# Interface edits to an antibody Fv modelled against a GrpB family protein

The starting design is an antibody Fv modelled on a GrpB family protein from Bacilli, with its heavy chain against the target's C-terminal region. Every statement about binding here, like every structure, comes from computation rather than experiment.

Target sequence: MRYLELINYQDSWPTEFDKTAKEIKVIFGDTASRIHHIGSTSIPGMMAKPTIDVLIEVQDISYVDALNTKMEVAGYIPRGENGIEGRRFFIKEEQQKRTHHVHVFQSGSDEINKHLAFRDYLIAFPNEAARYKQFKKDYIKGSSQDVAVYQQSKHNLVSELTENALKWRKSNE

Starting design: VH: QVQLVQSGAEVRKPGASVKVSCKASGDIKKRQFLSWVRQAPGQGLEWMGSIFTALNPVAYAQKFQGRVTITADESTSTAYMELSSLRSEDTAIYYCARVRARTLTIVSWGKGTLVTVSS VL: DIQMTQSPSTLSASIGDRVTITCRASEGISNSLAWYQQKPGKAPKLLIYKGSTLHSGAPSRFSGSGSGTDFTLTISSLQPDDFATYYCQQLFGGSLTFGGGTKLEIK

The predicted pose of the binder on its target:
């Protein structure tokens, strides 16, 4: 069973992202059009696994596989699509702890909109972020370590929040 | 084109409350992300809070937490801001404003509602 | 809430001058910063968003730069219509906060 640790928001996470984004920009060069901080570590005050989630927008996803060797030299393990069609996924671990997730999508992918909407919505509405934070607190307080139950409950809540975020993101366009 | 129509000027005594309305007119099929921003005479802009009118999540500025209530009625396309325990320094123009979520910027403003707090 | 420190509070300049106004955030806000222009008795108008993107309809003499904590609004050649008060604004840390404003006056 992989160790699951949820910790309080760390003020260092934006700086850790910035460092990672600079490293990735060197590797990807002109292939990357945008590099975003996503996931729970990108939301001030949110509890999260201490794993930095990075989203890279590229113009053409087919060019990313040629970068696998450079990513490996930098310590990232290529995982291909890893269950999401059209994604390239990389992980980085230090001393058997997951430190980074890197998600690469072609510009125009709905997955980019989902991740950005989720982040921005929870930043904009602390009471919505509190629903997600309370879920995480309740999981830690419970004595059960049932990962399958946690993942199912998390999936439902995250899906609801993402749907709300997407509706909100279209506001006043 | 959506227009924001605010309620008229108000005069209140210290200690009272005021409730300002903001109605979206025009094509109102789209839900609104709205903010309330005030400006006292000769002073800068001060955000009070925001609402997404479809699901009514709200955000409040820390300074106004406990004194401000922002609500919306989707059926009338109207948002409300209520400020309680008024003081003379609450004398200001109160704007409602449409916020574009993709850019997190205010893209249009109501004409404002003057609220005067005097004894 | 993230604090926005805007400077200078008042700036005197002549038509044709290059003018810069700065805004500093108390925490990193990436590029989530906008600039607004306000004339007396009017609601503010959006000029720049995402730090450097010119809003459609804003004059091309306006430009924005910066990311993280330090941002600059530049007017390349000041015109009579540009004498106004300018505000920066962010929405990154769970609140929508404005800088204190910069009043740009005729010298």
């Amino acid at each position: 069973m992989r160790y699951l640790e949820l910790i309080n928001y760390q003020d260092s996470w934006p700086t850790e992202f910035d460092k990672t984004a600079k490293e990735i920009k060197v590797i990807f060069g002109d292939t990357a059009s945008r590099i975003h901080h996503i996931g729970s570590t990108s939301i001030p005050g949110m509890m999260a696994k201490p794993t930095i989630d990075v989203l890279i927008e590229v113009q053409d996803i087919s060019y990313v596989d040629a970068l696998n060797t450079k990513m490996e030299v930098a310590g990232y393990i290529p995982r291909g699509e890893n269950g999401i069609e059209g994604r390239r996924f990389f992980i980085k671990e230090e001393q058997q702890k997951r430190t980074h997730h890197v998600h690469v999508f072609q510009s125009g992918s709905d997955e980019i909109n989902k991740h950005l909407a989720f982040r921005d919505y929870l930043i904009a509405f602390p009471n919505e972020a509190a629903r997600y934070k309370q879920f995480k607190k309740d999981y830690i307080k419970g004595s059960s370590q049932d990962v399958a139950v946690y993942q199912q409950s998390k999936h439902n809540l995250v899906s609801e929040l993402t749907e709300n975020a997407l509706k909100w993101r279209k506001s006043n366009e | 084109q959506v227009q924001l129509v605010q309620s008229g000027a108000e005069v209140r005594k210290p200690g009272a409350s005021v409730k300002v309305s903001c109605k979206a007119s025009g094509d109102i099929k789209k839900r609104q992300f709205l903010s309330w921003v005030r400006q006292a005479p000769g002073q800068g802009l001060e955000w009070m809070g925001s609402i997404f009118t479809a699901l009514n999540p709200v955000a409040y500025a820390q300074k106004f937490q406990g004194r401000v209530t922002i609500t919306a009625d989707e059926s009338t396309s109207t948002a409300y801001m209520e400020l309680s325990s008024l003081r003379s320094e609450d004398t200001a123009i109160y704007y409602c404003a449409r916020v574009r979520a993709r850019t997190l910027t205010i893209v249009s403003w109501g004409k404002g509602t003057l609220v005067t707090v005097s004894s | 809430d993230i604090q926005m420190t805007q400077s200078p509070s008042t700036l005197s300049a002549s038509i044709g001058d290059r003018v810069t106004i700065t805004c500093r955030a108390s925490e990193g806000i990436s590029n989530s910063l906008a600039w607004y222009q306000q004339k007396p008795g009017k609601a503010p108008k959006l000029l720049i968003y995402k730090g450097s993107t010119l809003h459609s309809g804003a004059p091309s003499r306006f430009s924005g730069s910066g990311s993280g904590t330090d941002f600059t609004l530049t007017i390349s050649s000041l015109q009579p219509d540009d004498f106004a008060t300018y505000y920066c604004q962010q929405l990154f840390g769970g609140s929508l906060t404005f800088g204190g404003g910069t009043k740009l006056e005729i010298k």

Numbering is sequential along each chain. Binder residues are marked heavy or light, and all others belong to the target. Heavy F33 and heavy F52 rest on F125 and W168, while heavy CDR3 meets W168, R169, N172 and E173. Light G94 makes a backbone hydrogen bond with I123.

## Heavy CDR2, heavy CDR3 and the light-chain loops

Round 1 combines heavy P57V with light F92Y. The proline lies against Y121, F125 and E128, and the phenylalanine grazes P44 and I123. The pair outperforms the start in silico and becomes the working design. The valine keeps F125 and E128, and the tyrosine only brushes I123, so the contacts do not explain the gain.

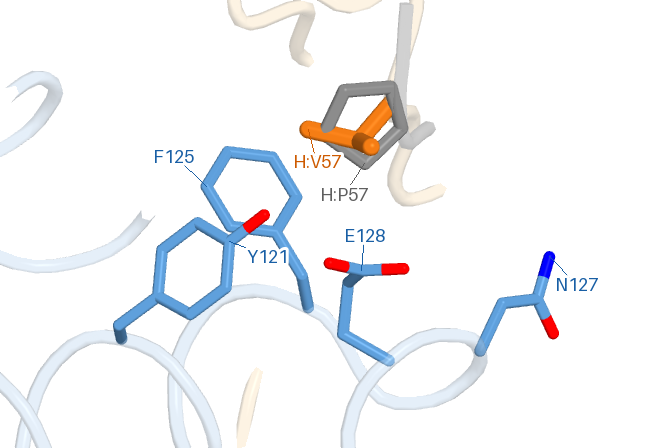
Heavy P57V is shown near Y121, F125 and E128, with the old side chain gray, the new one orange and target residues blue. These views use one predicted model apiece and draw its polar contacts as dashes; only those that persist from model to model count as bonds in the text.

Round 2 makes heavy A59L, at the fringe of A124, F125 and P126, and heavy A101L, where alanine sits against W168 and R169. The edits are predicted to diminish binding sharply and are dropped. No reliable pose emerges, and one or both sites may lack room for leucine.

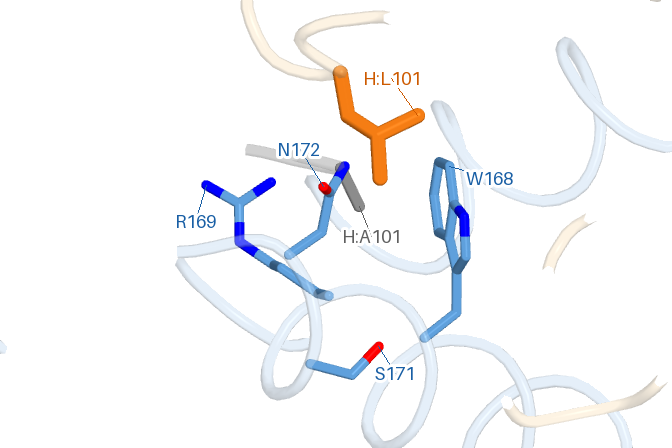
Heavy A101L is shown with W168, R169, S171 and N172.

Round 3 pairs heavy R100N with light S30Y. The arginine hydrogen-bonds to the N172 backbone, while the serine has no stable contact. This variant outperforms the working design in silico and replaces it. The asparagine makes no lasting contact, but the tyrosine lies against P14, F17 and H37 and hydrogen-bonds to H37. Reaching this new patch may help, as may a new backbone bond between heavy R31 and N172.

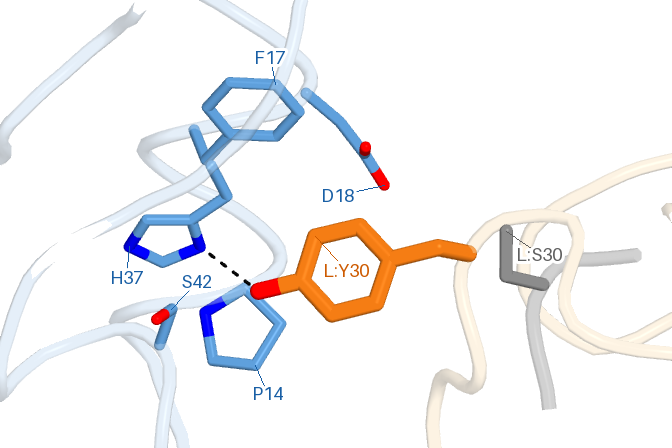
Light S30Y is shown with P14, F17 and H37.

Round 4 tests heavy A101S and light S32Y. The alanine touches W168 and R169, bonding to R169 through its backbone, and the light-chain serine has no steady partner. Predicted binding is essentially unchanged, so the working design stands. The new serine hydrogen-bonds to S171 and the backbone of W168 and R169, while the tyrosine bonds to R119 and D120 and touches I123. These bonds may only repay the cost of taking polar groups out of water.

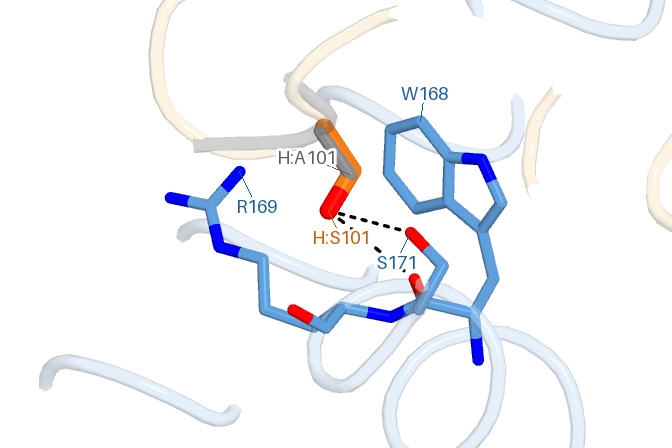
Heavy A101S is shown with W168, R169 and S171.

Round 5 repeats heavy A101S and light S32Y alongside heavy V58T and light L96K. The valine skims F125 and N127, and the leucine has no stable contact. Together the edits are predicted to boost binding, and all four are carried forward. The serine and tyrosine bond as in round 4, and the threonine remains peripheral. The lysine hydrogen-bonds to the I123 backbone and rests on A124, making it the likelier source of the gain, although it is not tested alone.

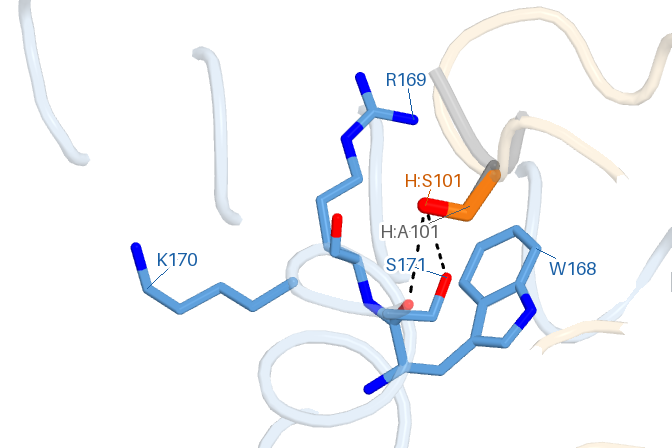
Heavy A101S is shown with target residues W168 through S171.

## Around W168, N172 and light CDR1

Round 6 introduces heavy F33Y and heavy S101I. The phenylalanine contacts F125 and W168 and bonds to N172 through its backbone, while the serine bonds to W168, R169 and S171. The variant underperforms by a wide margin in silico and is set aside. The tyrosine keeps the ring contacts but loses the N172 bond. Isoleucine gains a backbone bond to N172, but lacks the hydroxyl that probably suits the exposed backbone at this helix end.

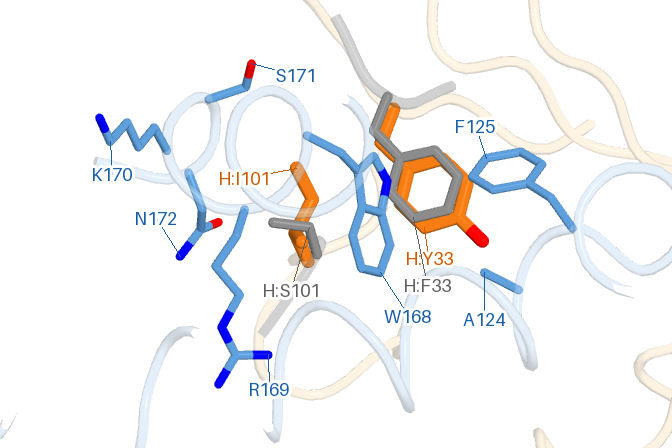
Heavy S101I and heavy F33Y are shown with F125, W168, R169 and N172.

In round 7, heavy L104V shortens a side chain touching W168, and light Y30V replaces the ring on P14 and H37. The result is about level in silico and is not kept. Heavy V104 just reaches A124 and W168, and light V30 holds only P14, suggesting that the H37 bond is dispensable.

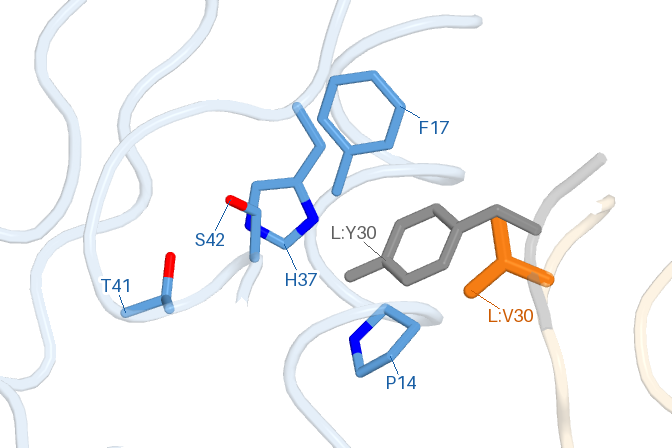
Light Y30V is shown with P14, F17 and H37.

Round 8 couples heavy L104F, beside W168, with light Y32K, where tyrosine engages R119, D120 and I123. Predicted binding diminishes, and neither edit is retained. The phenylalanine adds contacts with D120 and A124, but the lysine finds no steady partner. Losing the tyrosine's bonds may outweigh the added packing.

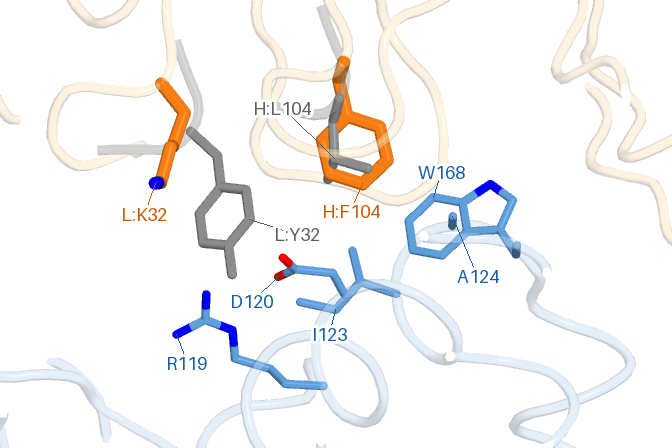
Heavy L104F and light Y32K are shown with R119, D120, I123 and W168.

Round 9 makes heavy R98F and heavy S101Y, replacing an arginine against N172 and the serine bonded to W168, R169 and S171. In silico the pair underperforms severely, and it is discarded. The phenylalanine makes no stable contact. The tyrosine reaches N172 and E173 but lacks the S171 bond, and heavy R31 and heavy F33 lose their backbone bonds to N172. The added bulk plausibly displaces the target's tail.

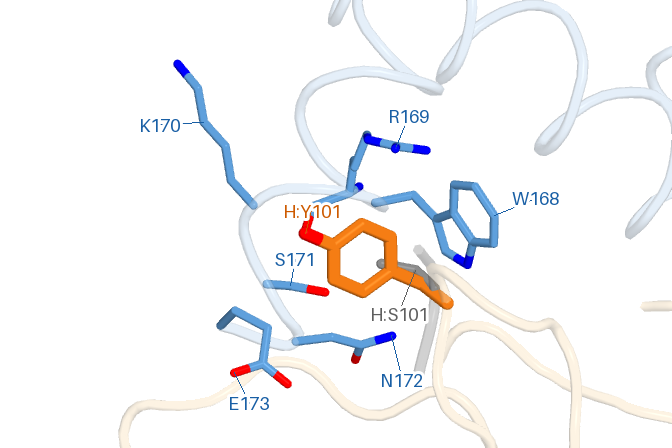
Heavy S101Y is shown with W168, R169, N172 and E173.

## The F125 surface and its flanks

Round 10 combines heavy I28N, heavy F52E, heavy A59L and light Y30Q. The isoleucine touches N172 and E173, and the phenylalanine spans F125, K167, W168 and S171. The alanine borders A124 through P126, and the tyrosine meets P14 and H37. The set is predicted to diminish binding greatly and is rejected. No dependable pose is found. Placing a charge against two aromatic rings is probably costly, but heavy A59L, shared with round 2, is also suspect.

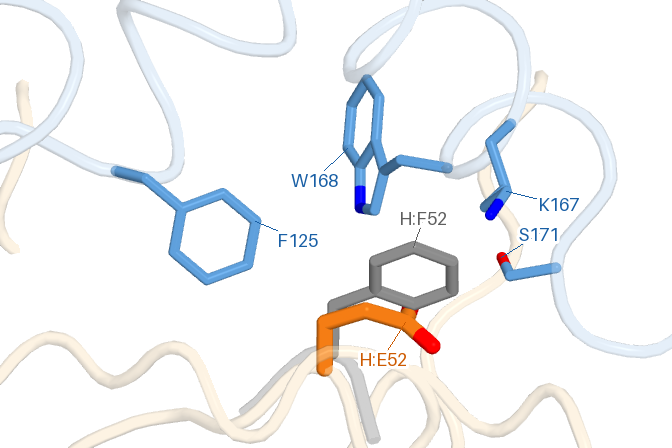
Heavy F52E, laid onto the earlier design's pose, is shown with F125, K167, W168 and S171.

Round 11 brings heavy F33Q, at the ring on F125 and W168, and light Y32H, at the tyrosine bonded to R119 and D120. It strongly underperforms the working design in silico and is dropped. The glutamine touches F125 and hydrogen-bonds to W168, while the histidine has no lasting contact. A polar bond may substitute poorly for ring packing, and histidine may be too short for its site.

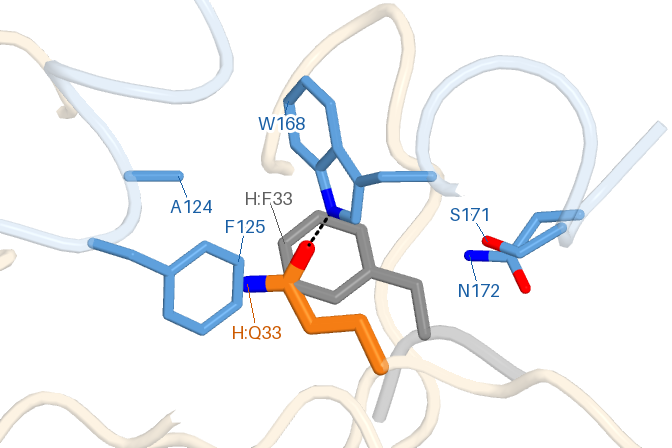
Heavy F33Q is shown with F125, W168 and N172.

Round 12 applies heavy F33W at the same aromatic site and heavy L55F, where leucine lies on N164 and K167. These edits are predicted to diminish binding and are not adopted. Both new rings keep the earlier packing partners, and tryptophan adds A124. However, backbone bonds to N172 vanish at heavy positions 31, 33 and 99, suggesting that larger rings disturb the fit of the tail.

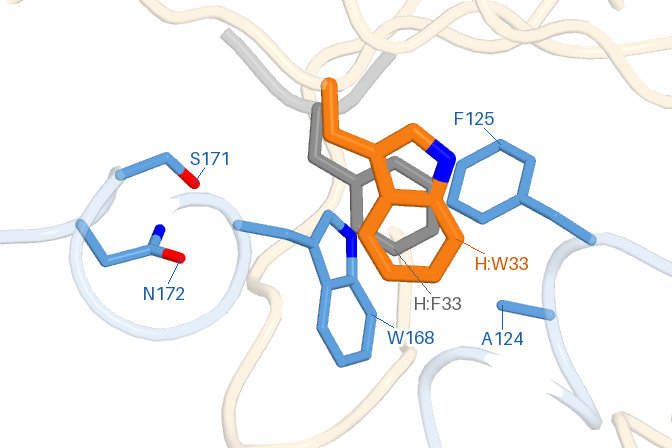
Heavy F33W is shown with A124, F125, W168 and N172.

Round 13 tests heavy R98L, heavy L104V, light Y32D and light K96W. The outgoing heavy residues touch N172 and W168 respectively, the tyrosine bonds to R119 and D120, and the lysine bonds to I123. Predicted binding diminishes steeply, leaving the working design in place. Both heavy positions keep their partners, but the aspartate disengages and the tryptophan retains only A124. The lost light-chain hydrogen bonds are the likelier cause.

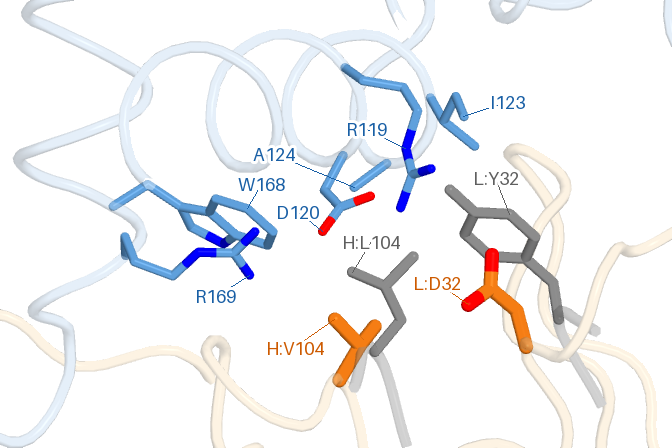
Heavy L104V and light Y32D are shown with R119, D120, I123 and W168.

## The C-terminal tail and the interface rim

Round 14 joins heavy I51V, at the edge of F125, with heavy R98M, where arginine rests on N172. The variant performs comparably in silico and is not taken forward. Both contacts persist, so heavy position 98 appears not to need a charge.

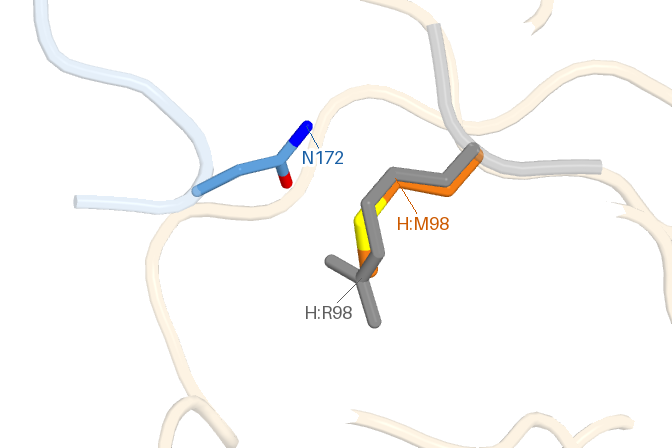
Heavy R98M is shown with N172.

Round 15 makes heavy Q32L and light N31D. The glutamine brushes S171 and N172, and the asparagine has no stable contact. Predicted binding hardly moves, and neither edit is kept. The leucine skims S171 and the aspartate stays unengaged. Two backbone bonds to N172 are lost, perhaps offset by a new bond from heavy N100.

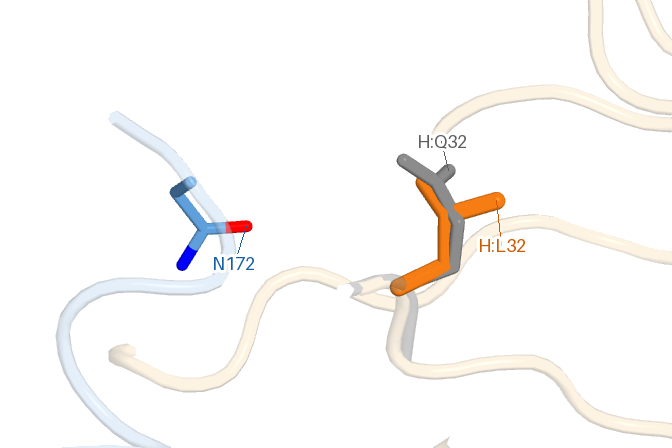
Heavy Q32L is shown with N172.

Round 16 combines heavy V57A, heavy T58V, light Y32S and light Y92F. The valine contacts F125 and E128, and the threonine grazes F125 and N127. Light Y32 bonds to R119 and D120, while light Y92 now bonds to the S42 backbone and rests on P44 and I123. The variant underperforms markedly in silico and is discarded. The alanine meets Y121 and F125 and the new valine engages N127, but both light positions lose their hydrogen bonds and most of their packing. That loss probably contributes, along with fewer bonds to S171 and N172.

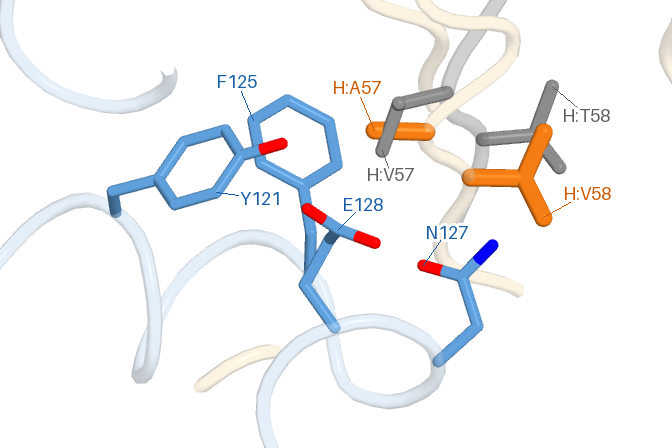
Heavy V57A and heavy T58V are shown with Y121, F125, N127 and E128.

Round 17 pairs heavy F33E with light Y30S, replacing one ring on F125 and W168 and another on P14 and H37. The pair is predicted to diminish binding and is not retained. The glutamate touches F125 and hydrogen-bonds to W168, while the serine loses contact. Reduced aromatic packing and lost backbone bonds to N172 are plausible causes.

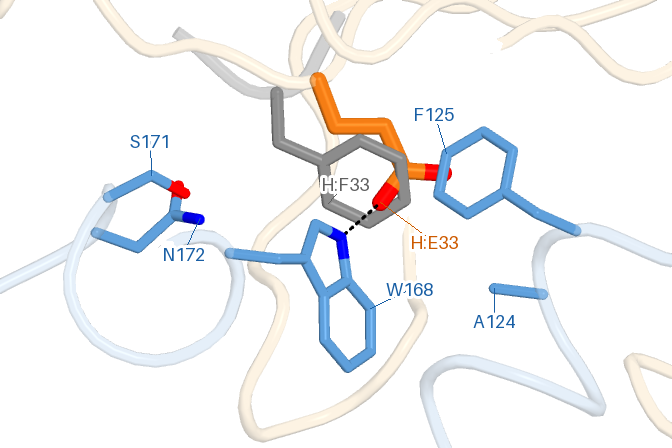
Heavy F33E is shown with F125, W168 and N172.

## The whole interface

The best design is that of round 5, which far outperforms the start in silico and has a confidently predicted interface. It carries heavy P57V, V58T, R100N and A101S, with light S30Y, S32Y, F92Y and L96K.

Final design: VH: QVQLVQSGAEVRKPGASVKVSCKASGDIKKRQFLSWVRQAPGQGLEWMGSIFTALNVTAYAQKFQGRVTITADESTSTAYMELSSLRSEDTAIYYCARVNSRTLTIVSWGKGTLVTVSS VL: DIQMTQSPSTLSASIGDRVTITCRASEGIYNYLAWYQQKPGKAPKLLIYKGSTLHSGAPSRFSGSGSGTDFTLTISSLQPDDFATYYCQQLYGGSKTFGGGTKLEIK

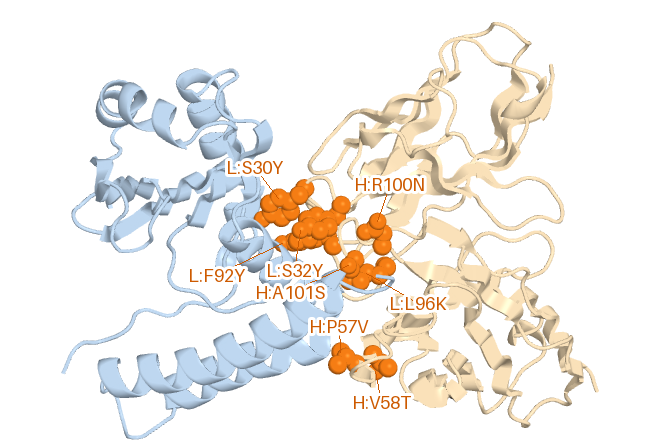
The final complex is shown with the target pale blue, the binder pale orange and side chains that differ from the start as orange spheres.

Because edits always come in groups, preferences at single positions are inferences. The predictions favor phenylalanines at heavy 33 and 52 against F125 and W168, a small residue such as serine at heavy 101, and backbone bonds to N172. On the light chain, they favor tyrosine at 32 for R119 and D120, tyrosine at 92 for S42 and P44, and lysine at 96 for the I123 backbone. They tolerate tyrosine or valine at light 30, leucine or valine at heavy 104, and arginine or methionine at heavy 98. They disfavor variants with bulk at heavy 101, leucine at heavy 59, glutamate at heavy 52, larger or more polar residues at heavy 33, or a replacement for light Y32.